# A nanobody interface on a Desmospora iron-sulfur cluster assembly protein

The starting design is a nanobody that sits against its target, an iron-sulfur cluster assembly protein from Desmospora, using all three CDRs and part of its framework.

Target sequence: MEVIIEPNTHQRLMECRPTTDAALRLAALHEGCGCGATLLYEMNWDLPQPDDLRQEVGSITVVVDRESALYFDSTLQVEHLPDANGFSLKSANQIYLSNTAL

Starting design: QVQLVESGGGLVQAGGSLRLSCAASGFTASKGIFWWYRQAPGKEREWVAAIYTNSDRTWYADSVKGRFTISRDNAKNTVYLQMNSLKPEDTAVYYCNVAALDPRREFFSYWGQGTQVTVSA

Here is the predicted structure of the unmutated complex.
Amino acid sequence: MEVIIEPNTHQRLMECRPTTDAALRLAALHEGCGCGATLLYEMNWDLPQPDDLRQEVGSITVVVDRESALYFDSTLQVEHLPDANGFSLKSANQIYLSNTAL
Amino acid sequence: QVQLVESGGGLVQAGGSLRLSCAASGFTASKGIFWWYRQAPGKEREWVAAIYTNSDRTWYADSVKGRFTISRDNAKNTVYLQMNSLKPEDTAVYYCNVAALDPRREFFSYWGQGTQVTVSA
Repeated sequence: MEVIIEPNTHQRLMECRPTTDAALRLAALHEGCGCGATLLYEMNWDLPQPDDLRQEVGSITVVVDRESALYFDSTLQVEHLPDANGFSLKSANQIYLSNTAL
Repeated sequence: QVQLVESGGGLVQAGGSLRLSCAASGFTASKGIFWWYRQAPGKEREWVAAIYTNSDRTWYADSVKGRFTISRDNAKNTVYLQMNSLKPEDTAVYYCNVAALDPRREFFSYWGQGTQVTVSA
């Protein structure tokens, strides 16, 4: 899994990052009772964990847990959305998050 | 029944090399990642390398980058860890792990029994 962050988005992430130790976590979570019907996707600041897959994109560390990694496509793009004051997460095939606050 | 069997461990002098193998059977996956973990006495288990089942994408822990190489042979359903320039701190039991989605996209994970690697000064 490769994460692409363009320079303007990178700068906005650095401005939003709560501490220098925080990583950008990408997560795929099962919704509801565990019926397997729907995945919820999240992007948020978190502390790295020992079993995370890690990728350094400039000064931003991106982390994903072992299970979540299986639900994302191979190439992901994080973009800042100036008009919405949020961020999107998508691949060529899918929008995981259309707008989320960080 | 799922089986992961590690082999290739042993005693080696510092600076030496070993190649570990993990033969996998008994499961069907739509997507997965093979992992090598290690656990030294008195320490928590830590991963060292990972490879997708369906691509050449790999990951390495910083402590082993440039020294270890993970690879796979899909025809034999086997994953390998080539360990070069071994150091005493690489001494550990090495475990193979698969983390995968079955054809229904349900997550599963299985561990091997481990193989001992001992690196003498």

Every structure and binding effect here is computed, with nothing measured. Numbering runs sequentially along each chain and follows no antibody scheme.

Binder residues K31, I33, L101 and F107 gather around L70 on a target helix, with L101 also reaching target Y71 and F107 reaching target E67. Nearby, target R66 rests against binder W35 and hydrogen-bonds to binder Y37, N97 and S109. The binder's W47 and W59 cover the target stretch from P50 to L53, while its R57 hydrogen-bonds to the backbone of target M1.

Each mutant is made from, and compared with, the best design so far, called the incumbent.

## CDR1 and CDR2, from the helix to the target's N-terminus

Judged against the starting design, the mutant carrying I33E and F107L has a looser predicted hold on the target. Both original side chains lie against target L70, and F107 also meets target E67. The mutant cannot be placed reliably, so its contacts are unknown. A charge beside a leucine and the loss of an aromatic face could each be costly, but the pair does not separate them.

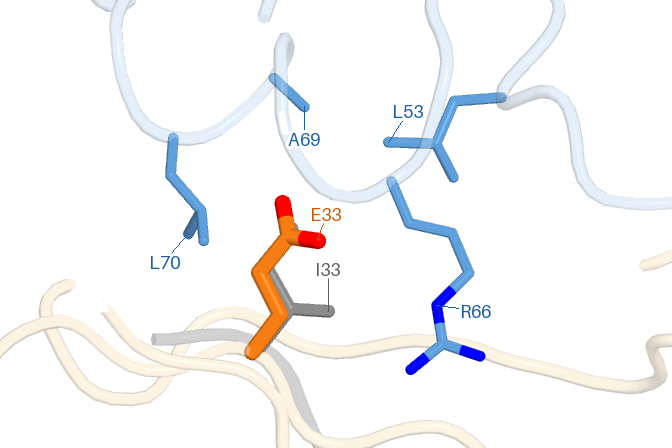
I33E is overlaid on the earlier pose near target L53, R66, A69 and L70, with the old side chain gray, the new one orange and target residues blue. Here and below, any dashes link polar atoms that lie close in one sampled model; the text follows the consensus of the predictions, so the two can differ.

When K31T and Y52M are introduced into the starting design, predicted binding declines. Binder K31 leans on target L70 and hydrogen-bonds to the backbone of target F72, whereas binder Y52 only grazes target M1 and A69. No dependable structure emerges for the mutant. Threonine is probably too short to do the lysine's job, though the methionine may share the blame.

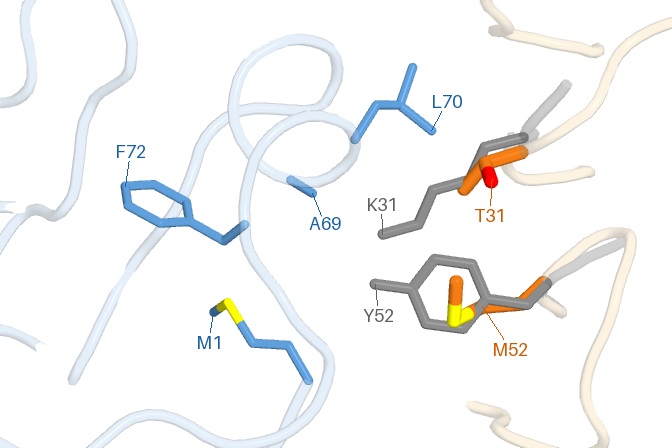
K31T and Y52M are overlaid on the earlier pose beside target M1, A69, L70 and F72.

With R57I in place, the nanobody is expected to bind more loosely than the starting design. An isoleucine side chain cannot hydrogen-bond to the backbone of target M1 as arginine can. That may explain the loss in this background, but the mutant's placement is too uncertain to confirm it. The starting design remains the incumbent.

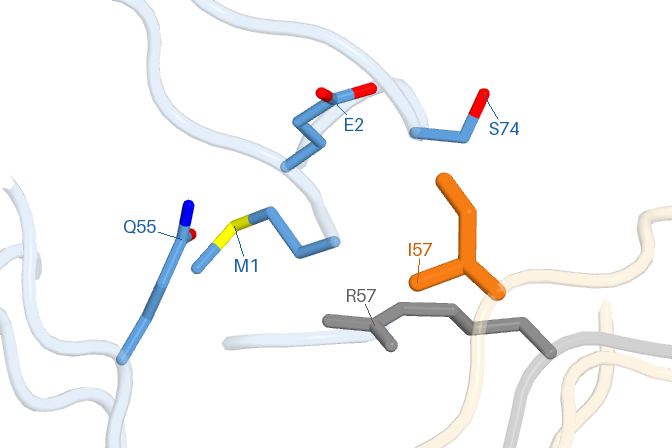
R57I is shown with target M1, E2, Q55 and S74.

## CDR3 beside target R66

The mutant with F107Y and S109D has a firmer predicted hold than the incumbent. Binder Y107 lies against target E67 and L70 just as the phenylalanine does, while binder D109 turns serine's hydrogen bond with target R66 into a salt bridge. Pairing that arginine with a negative charge is the likelier source of the gain, although the mutations arrive together. Both carry forward.

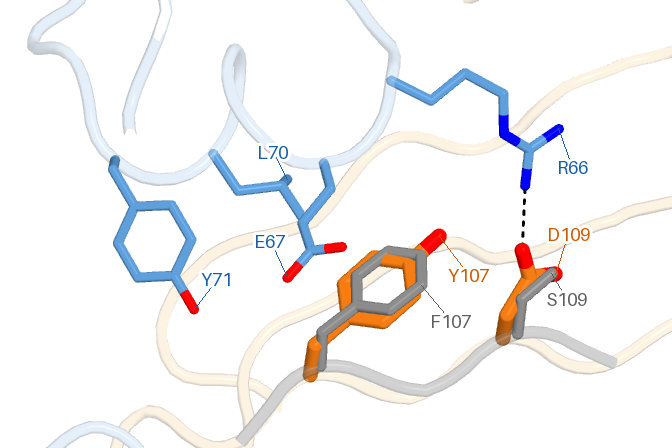
F107Y and S109D are shown with target R66, E67, L70 and Y71.

## CDR2 and CDR3 around target M1, L53 and R66

When A50I and E106S enter the new incumbent, predicted binding declines sharply. Binder A50 only brushes target L53, and binder E106 has a similarly faint contact with target C35. With no trustworthy placement for the mutant, these contacts do not explain so large a loss. Isoleucine might crowd the neighbouring binder side chains, or the glutamate might help shape CDR3. Neither mutation is kept.

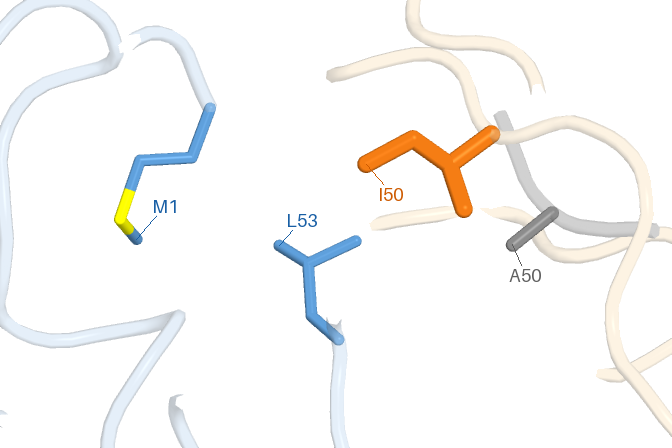
A50I is shown with target M1 and L53.

Once Y52E is made, the nanobody is predicted to bind more tightly, and this mutant becomes the incumbent. Before the mutation, binder Y52 lies closer than it does in the starting model, resting on target M1 and hydrogen-bonding to its backbone. Glutamate keeps the hydrogen bond and gives up the packing. The ring therefore seems dispensable, and a negative charge may suit the positively charged amino end of the target chain.

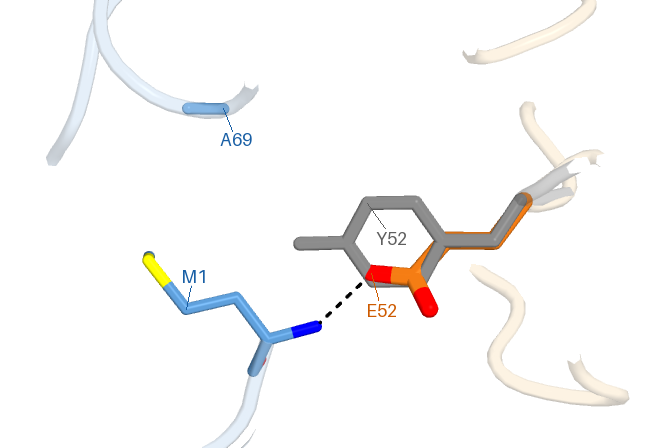
Y52E is shown with target M1 and A69.

Set against that incumbent, the D109F mutant has a far looser modelled hold and is dropped. The salt bridge to target R66 disappears, and the phenylalanine hardly reaches the arginine. As a lone mutation, this supports the value of aspartate here, though the ring's bulk may add a penalty of its own.

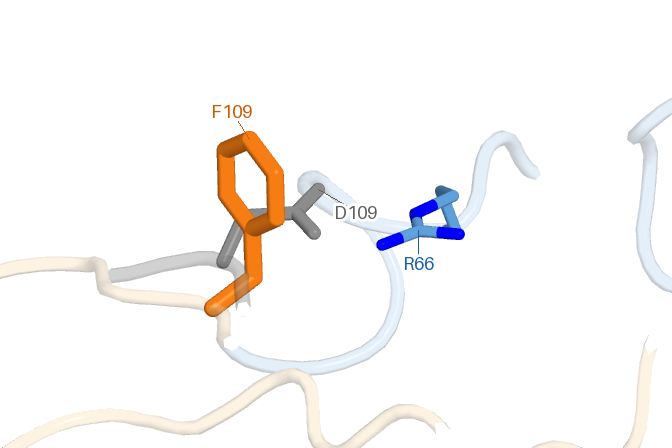
D109F is shown with target R66.

When R57I is introduced into the current incumbent, predicted binding improves, and the mutation is kept. Arginine's hydrogen bond to the target M1 backbone gives way to isoleucine packing against target M1, E2 and S74. Binder E52 gains a hydrogen bond to target S74, while binder W47 loses its bond to the backbone of target P50.

The same mutation hurts the starting design, so background matters. Plausibly E52 now satisfies the M1 backbone and frees position 57 for a nonpolar role, although the two backgrounds also differ at binder positions 107 and 109.

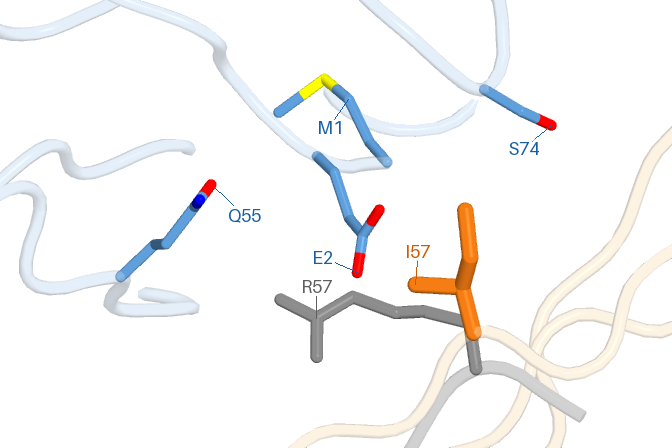
R57I is shown among target M1, E2, Q55 and S74.

With E52D and A99E in place, the nanobody is expected to bind far more loosely, so the incumbent stands. The shorter aspartate at binder position 52 loses the hydrogen bonds to target M1 and S74, which suggests that reach matters as well as charge.

Binder E99 looks productive, replacing alanine's faint contacts with packing against target R66 and L70 and a salt bridge to R66. Binder W47 also regains its bond to target P50. Either the loss at position 52 outweighs these gains, or another acid near binder D109 is itself costly.

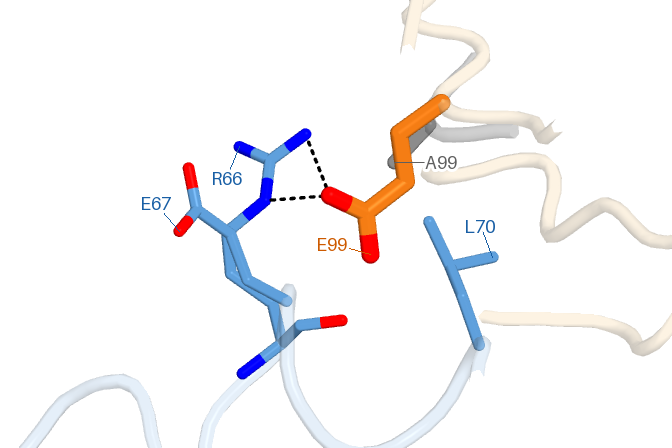
A99E is shown with target R66, E67 and L70.

## The loops over target L70, L53 and S74

Compared with the incumbent, the mutant carrying A99P and A100S has a much weaker predicted grip and is discarded. Both binder alanines skim target L70, and A99 also skims target R66. The mutant has no reliable binding geometry to inspect. Proline restricts the backbone and removes an amide hydrogen, so distortion of CDR3 is a reasonable guess, though the serine may contribute.

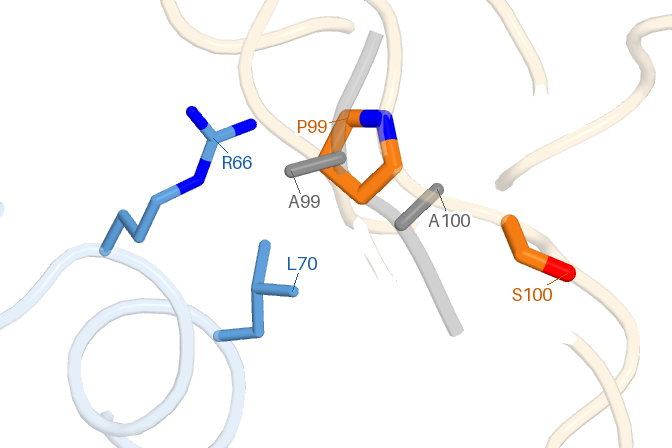
A99P and A100S are overlaid on the earlier pose near target R66 and L70.

When W59Y and R105T are introduced, computed binding falls steeply, and neither is retained. Binder W59 spans target M1 and L53 in the incumbent, while binder R105 makes only glancing contact with target L70 and Y71. The mutant's position is uncertain. Tyrosine's smaller ring may fail to cover that hydrophobic patch, and a branched threonine could also alter CDR3.

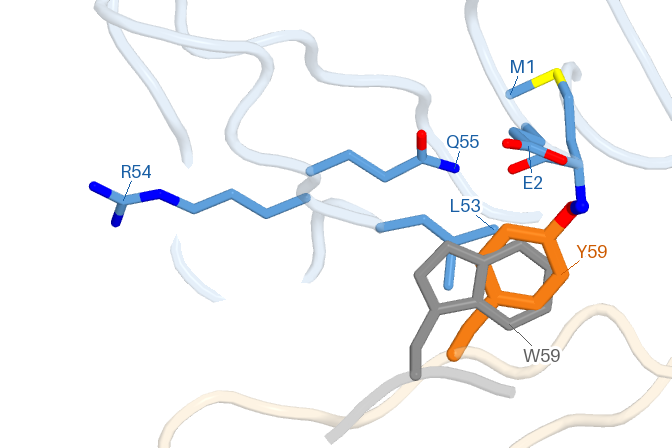
W59Y is shown with target M1, E2, L53, R54 and Q55.

Once I57G and D109S are made, the nanobody is predicted to bind more loosely. Glycine gives up nearly all of isoleucine's packing against target M1, E2 and S74, and serine leaves a faint contact in place of the salt bridge to target R66. Target S74 switches its hydrogen bond from binder E52 to binder S55, and binder W47 bonds to the target P50 backbone again. These rearrangements apparently do not compensate, and the incumbent stays.

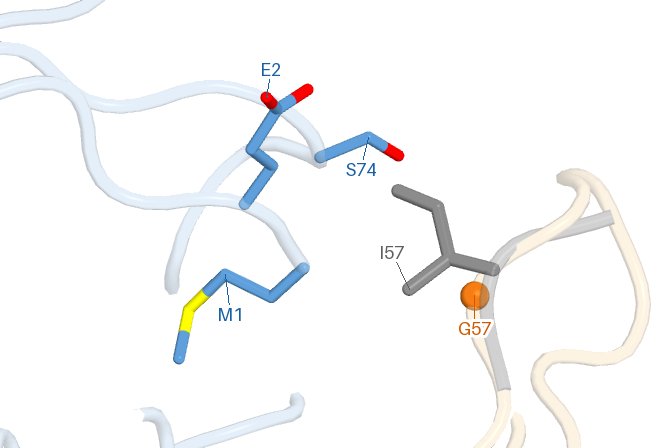
I57G is shown with target M1, E2 and S74.

Judged against the incumbent, the mutant with I33T and Y107N has a far looser predicted hold and is set aside. Binder I33 and Y107 both cover target L70, with Y107 extending to target E67. The replacements are smaller and more polar, so they probably leave the leucine poorly covered, but there is no convincing model of the complex to check.

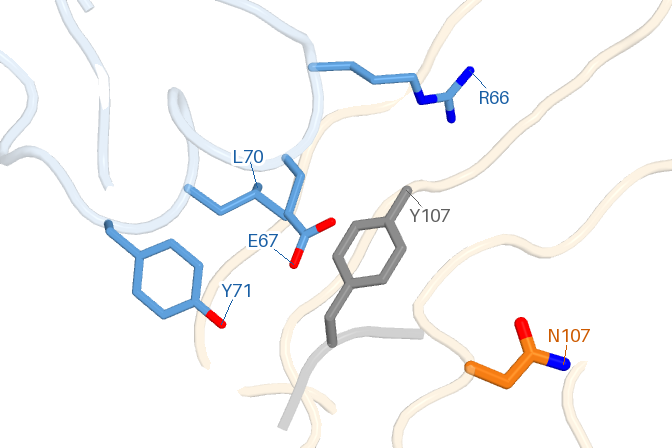
Y107N is overlaid on the earlier pose beside target R66, E67, L70 and Y71.

## CDR3 along the helix, and the CDR2 edge

When N97E and A100L go into the incumbent, predicted binding drops a long way. Binder N97 hydrogen-bonds to target R66, whereas E97 finds no lasting partner on the target. The salt bridge from binder D109 to R66 also goes, as does binder W47's packing against target D51. Binder L100, like the alanine, only grazes target L70. The extra acid may disturb the arrangement around R66, though leucine's bulk cannot be excluded. Neither mutation carries forward.

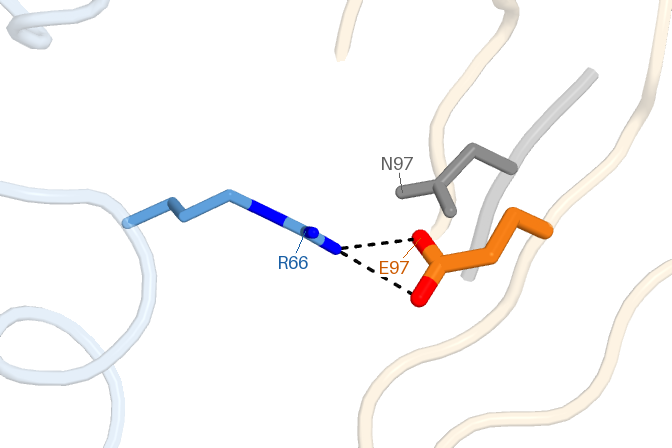
N97E is shown with target R66.

With A100V and R104S in place, the nanobody is expected to bind more tightly, and both join the incumbent. Their own contacts do not explain this: binder position 100 still only brushes target L70, and position 104 has no persistent target contact before or after. The new feature is a backbone hydrogen bond from binder R105 to target Y71. That suggests a shift in CDR3 shape, which either mutation could cause.

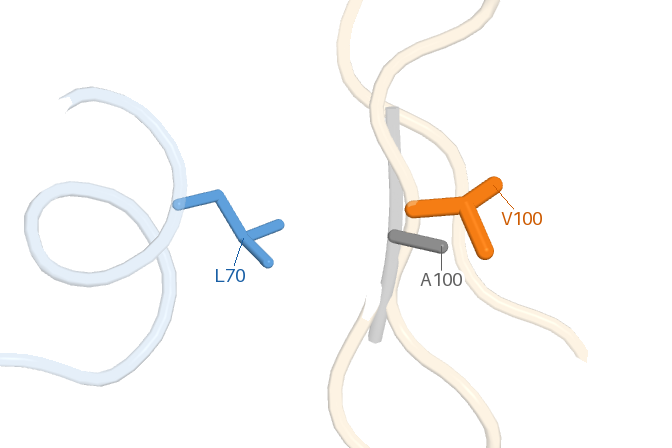
A100V is shown with target L70.

Relative to this incumbent, the mutant carrying I57L and R105K has a looser modelled hold and is not kept. Binder K105 preserves the backbone hydrogen bond to target Y71. Binder I57 lies against target M1 and S74, whereas leucine meets M1 and E2. Isoleucine's branching may fit better beside S74, although an effect of the lysine remains possible.

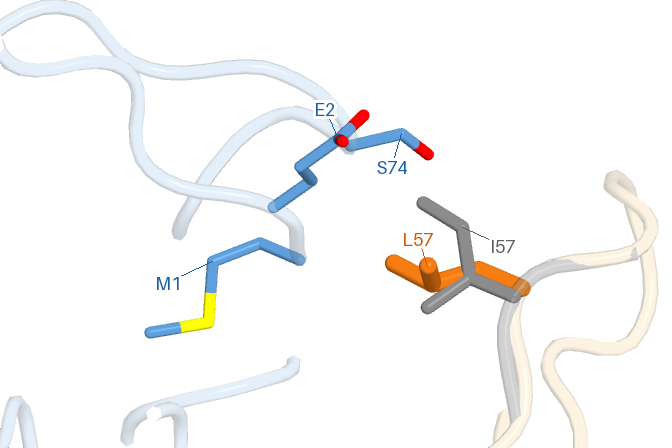
I57L is shown with target M1, E2 and S74.

When L101H and Y107F are introduced, predicted binding declines greatly, leaving the incumbent unchanged. Binder H101 keeps leucine's contact with target Y71 but loses target L70. Binder F107 packs against target E67 and L70 as the tyrosine does, and farther away binder W47 loses a hydrogen bond to the target D51 backbone. A polar histidine at a hydrophobic site is the stronger suspect, but removal of the tyrosine hydroxyl is not tested alone.

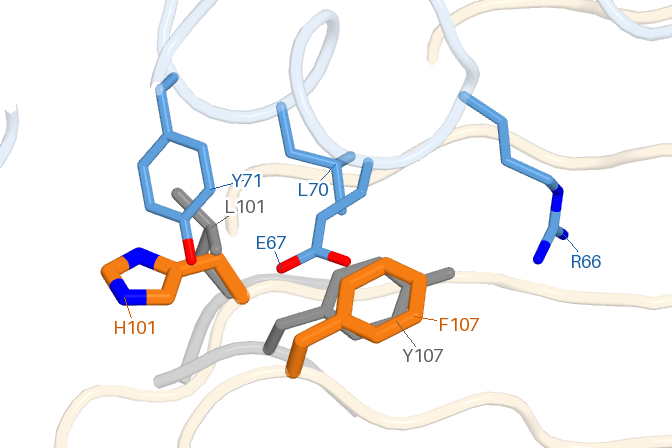
L101H and Y107F are shown with target R66, E67, L70 and Y71.

## The interface as a whole

The best design carries Y52E, R57I, A100V, R104S, F107Y and S109D. Its predicted binding is far better than that of the starting design, and its interface is modelled with confidence.

Final design: QVQLVESGGGLVQAGGSLRLSCAASGFTASKGIFWWYRQAPGKEREWVAAIETNSDITWYADSVKGRFTISRDNAKNTVYLQMNSLKPEDTAVYYCNVAVLDPSREYFDYWGQGTQVTVSA

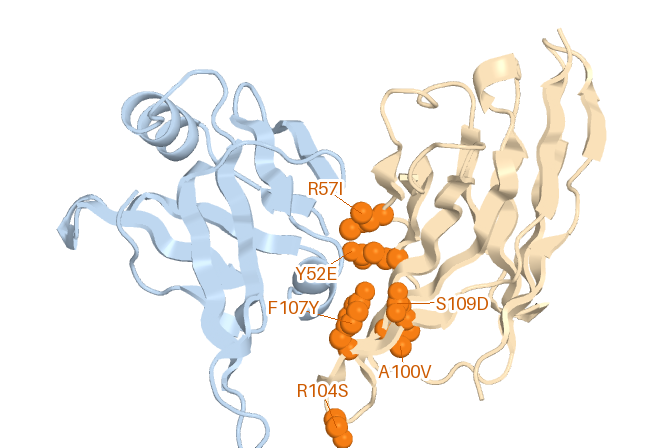
The final complex has the target in pale blue and the binder in pale orange, with side chains that differ from the start as orange spheres.

The predictions favor hydrophobic cover over target L70 and Y71, supplied by binder I33, L101 and an aromatic ring at 107, with K31 reaching to the target F72 backbone. Around target R66, they favor an aspartate at binder position 109, supported by W35 and the neutral hydrogen-bonding side chains of Y37 and N97.

At target M1 and S74, the preferred combination is a glutamate at binder position 52 with isoleucine at 57, an isoleucine that is unfavorable in the starting background. Binder W47 and W59 provide broad aromatic surfaces over target L53. In CDR3, V100 and S104 are favored as a pair, possibly through loop shape.

The models argue most directly against replacing binder D109 with a bulky nonpolar ring. With less certainty, since the evidence comes from paired mutations, they also discourage polar replacements around target L70, extra acids at binder positions 97 or 99, proline at 99, bulk at 50, and smaller side chains in place of binder K31, E52, I57 or W59.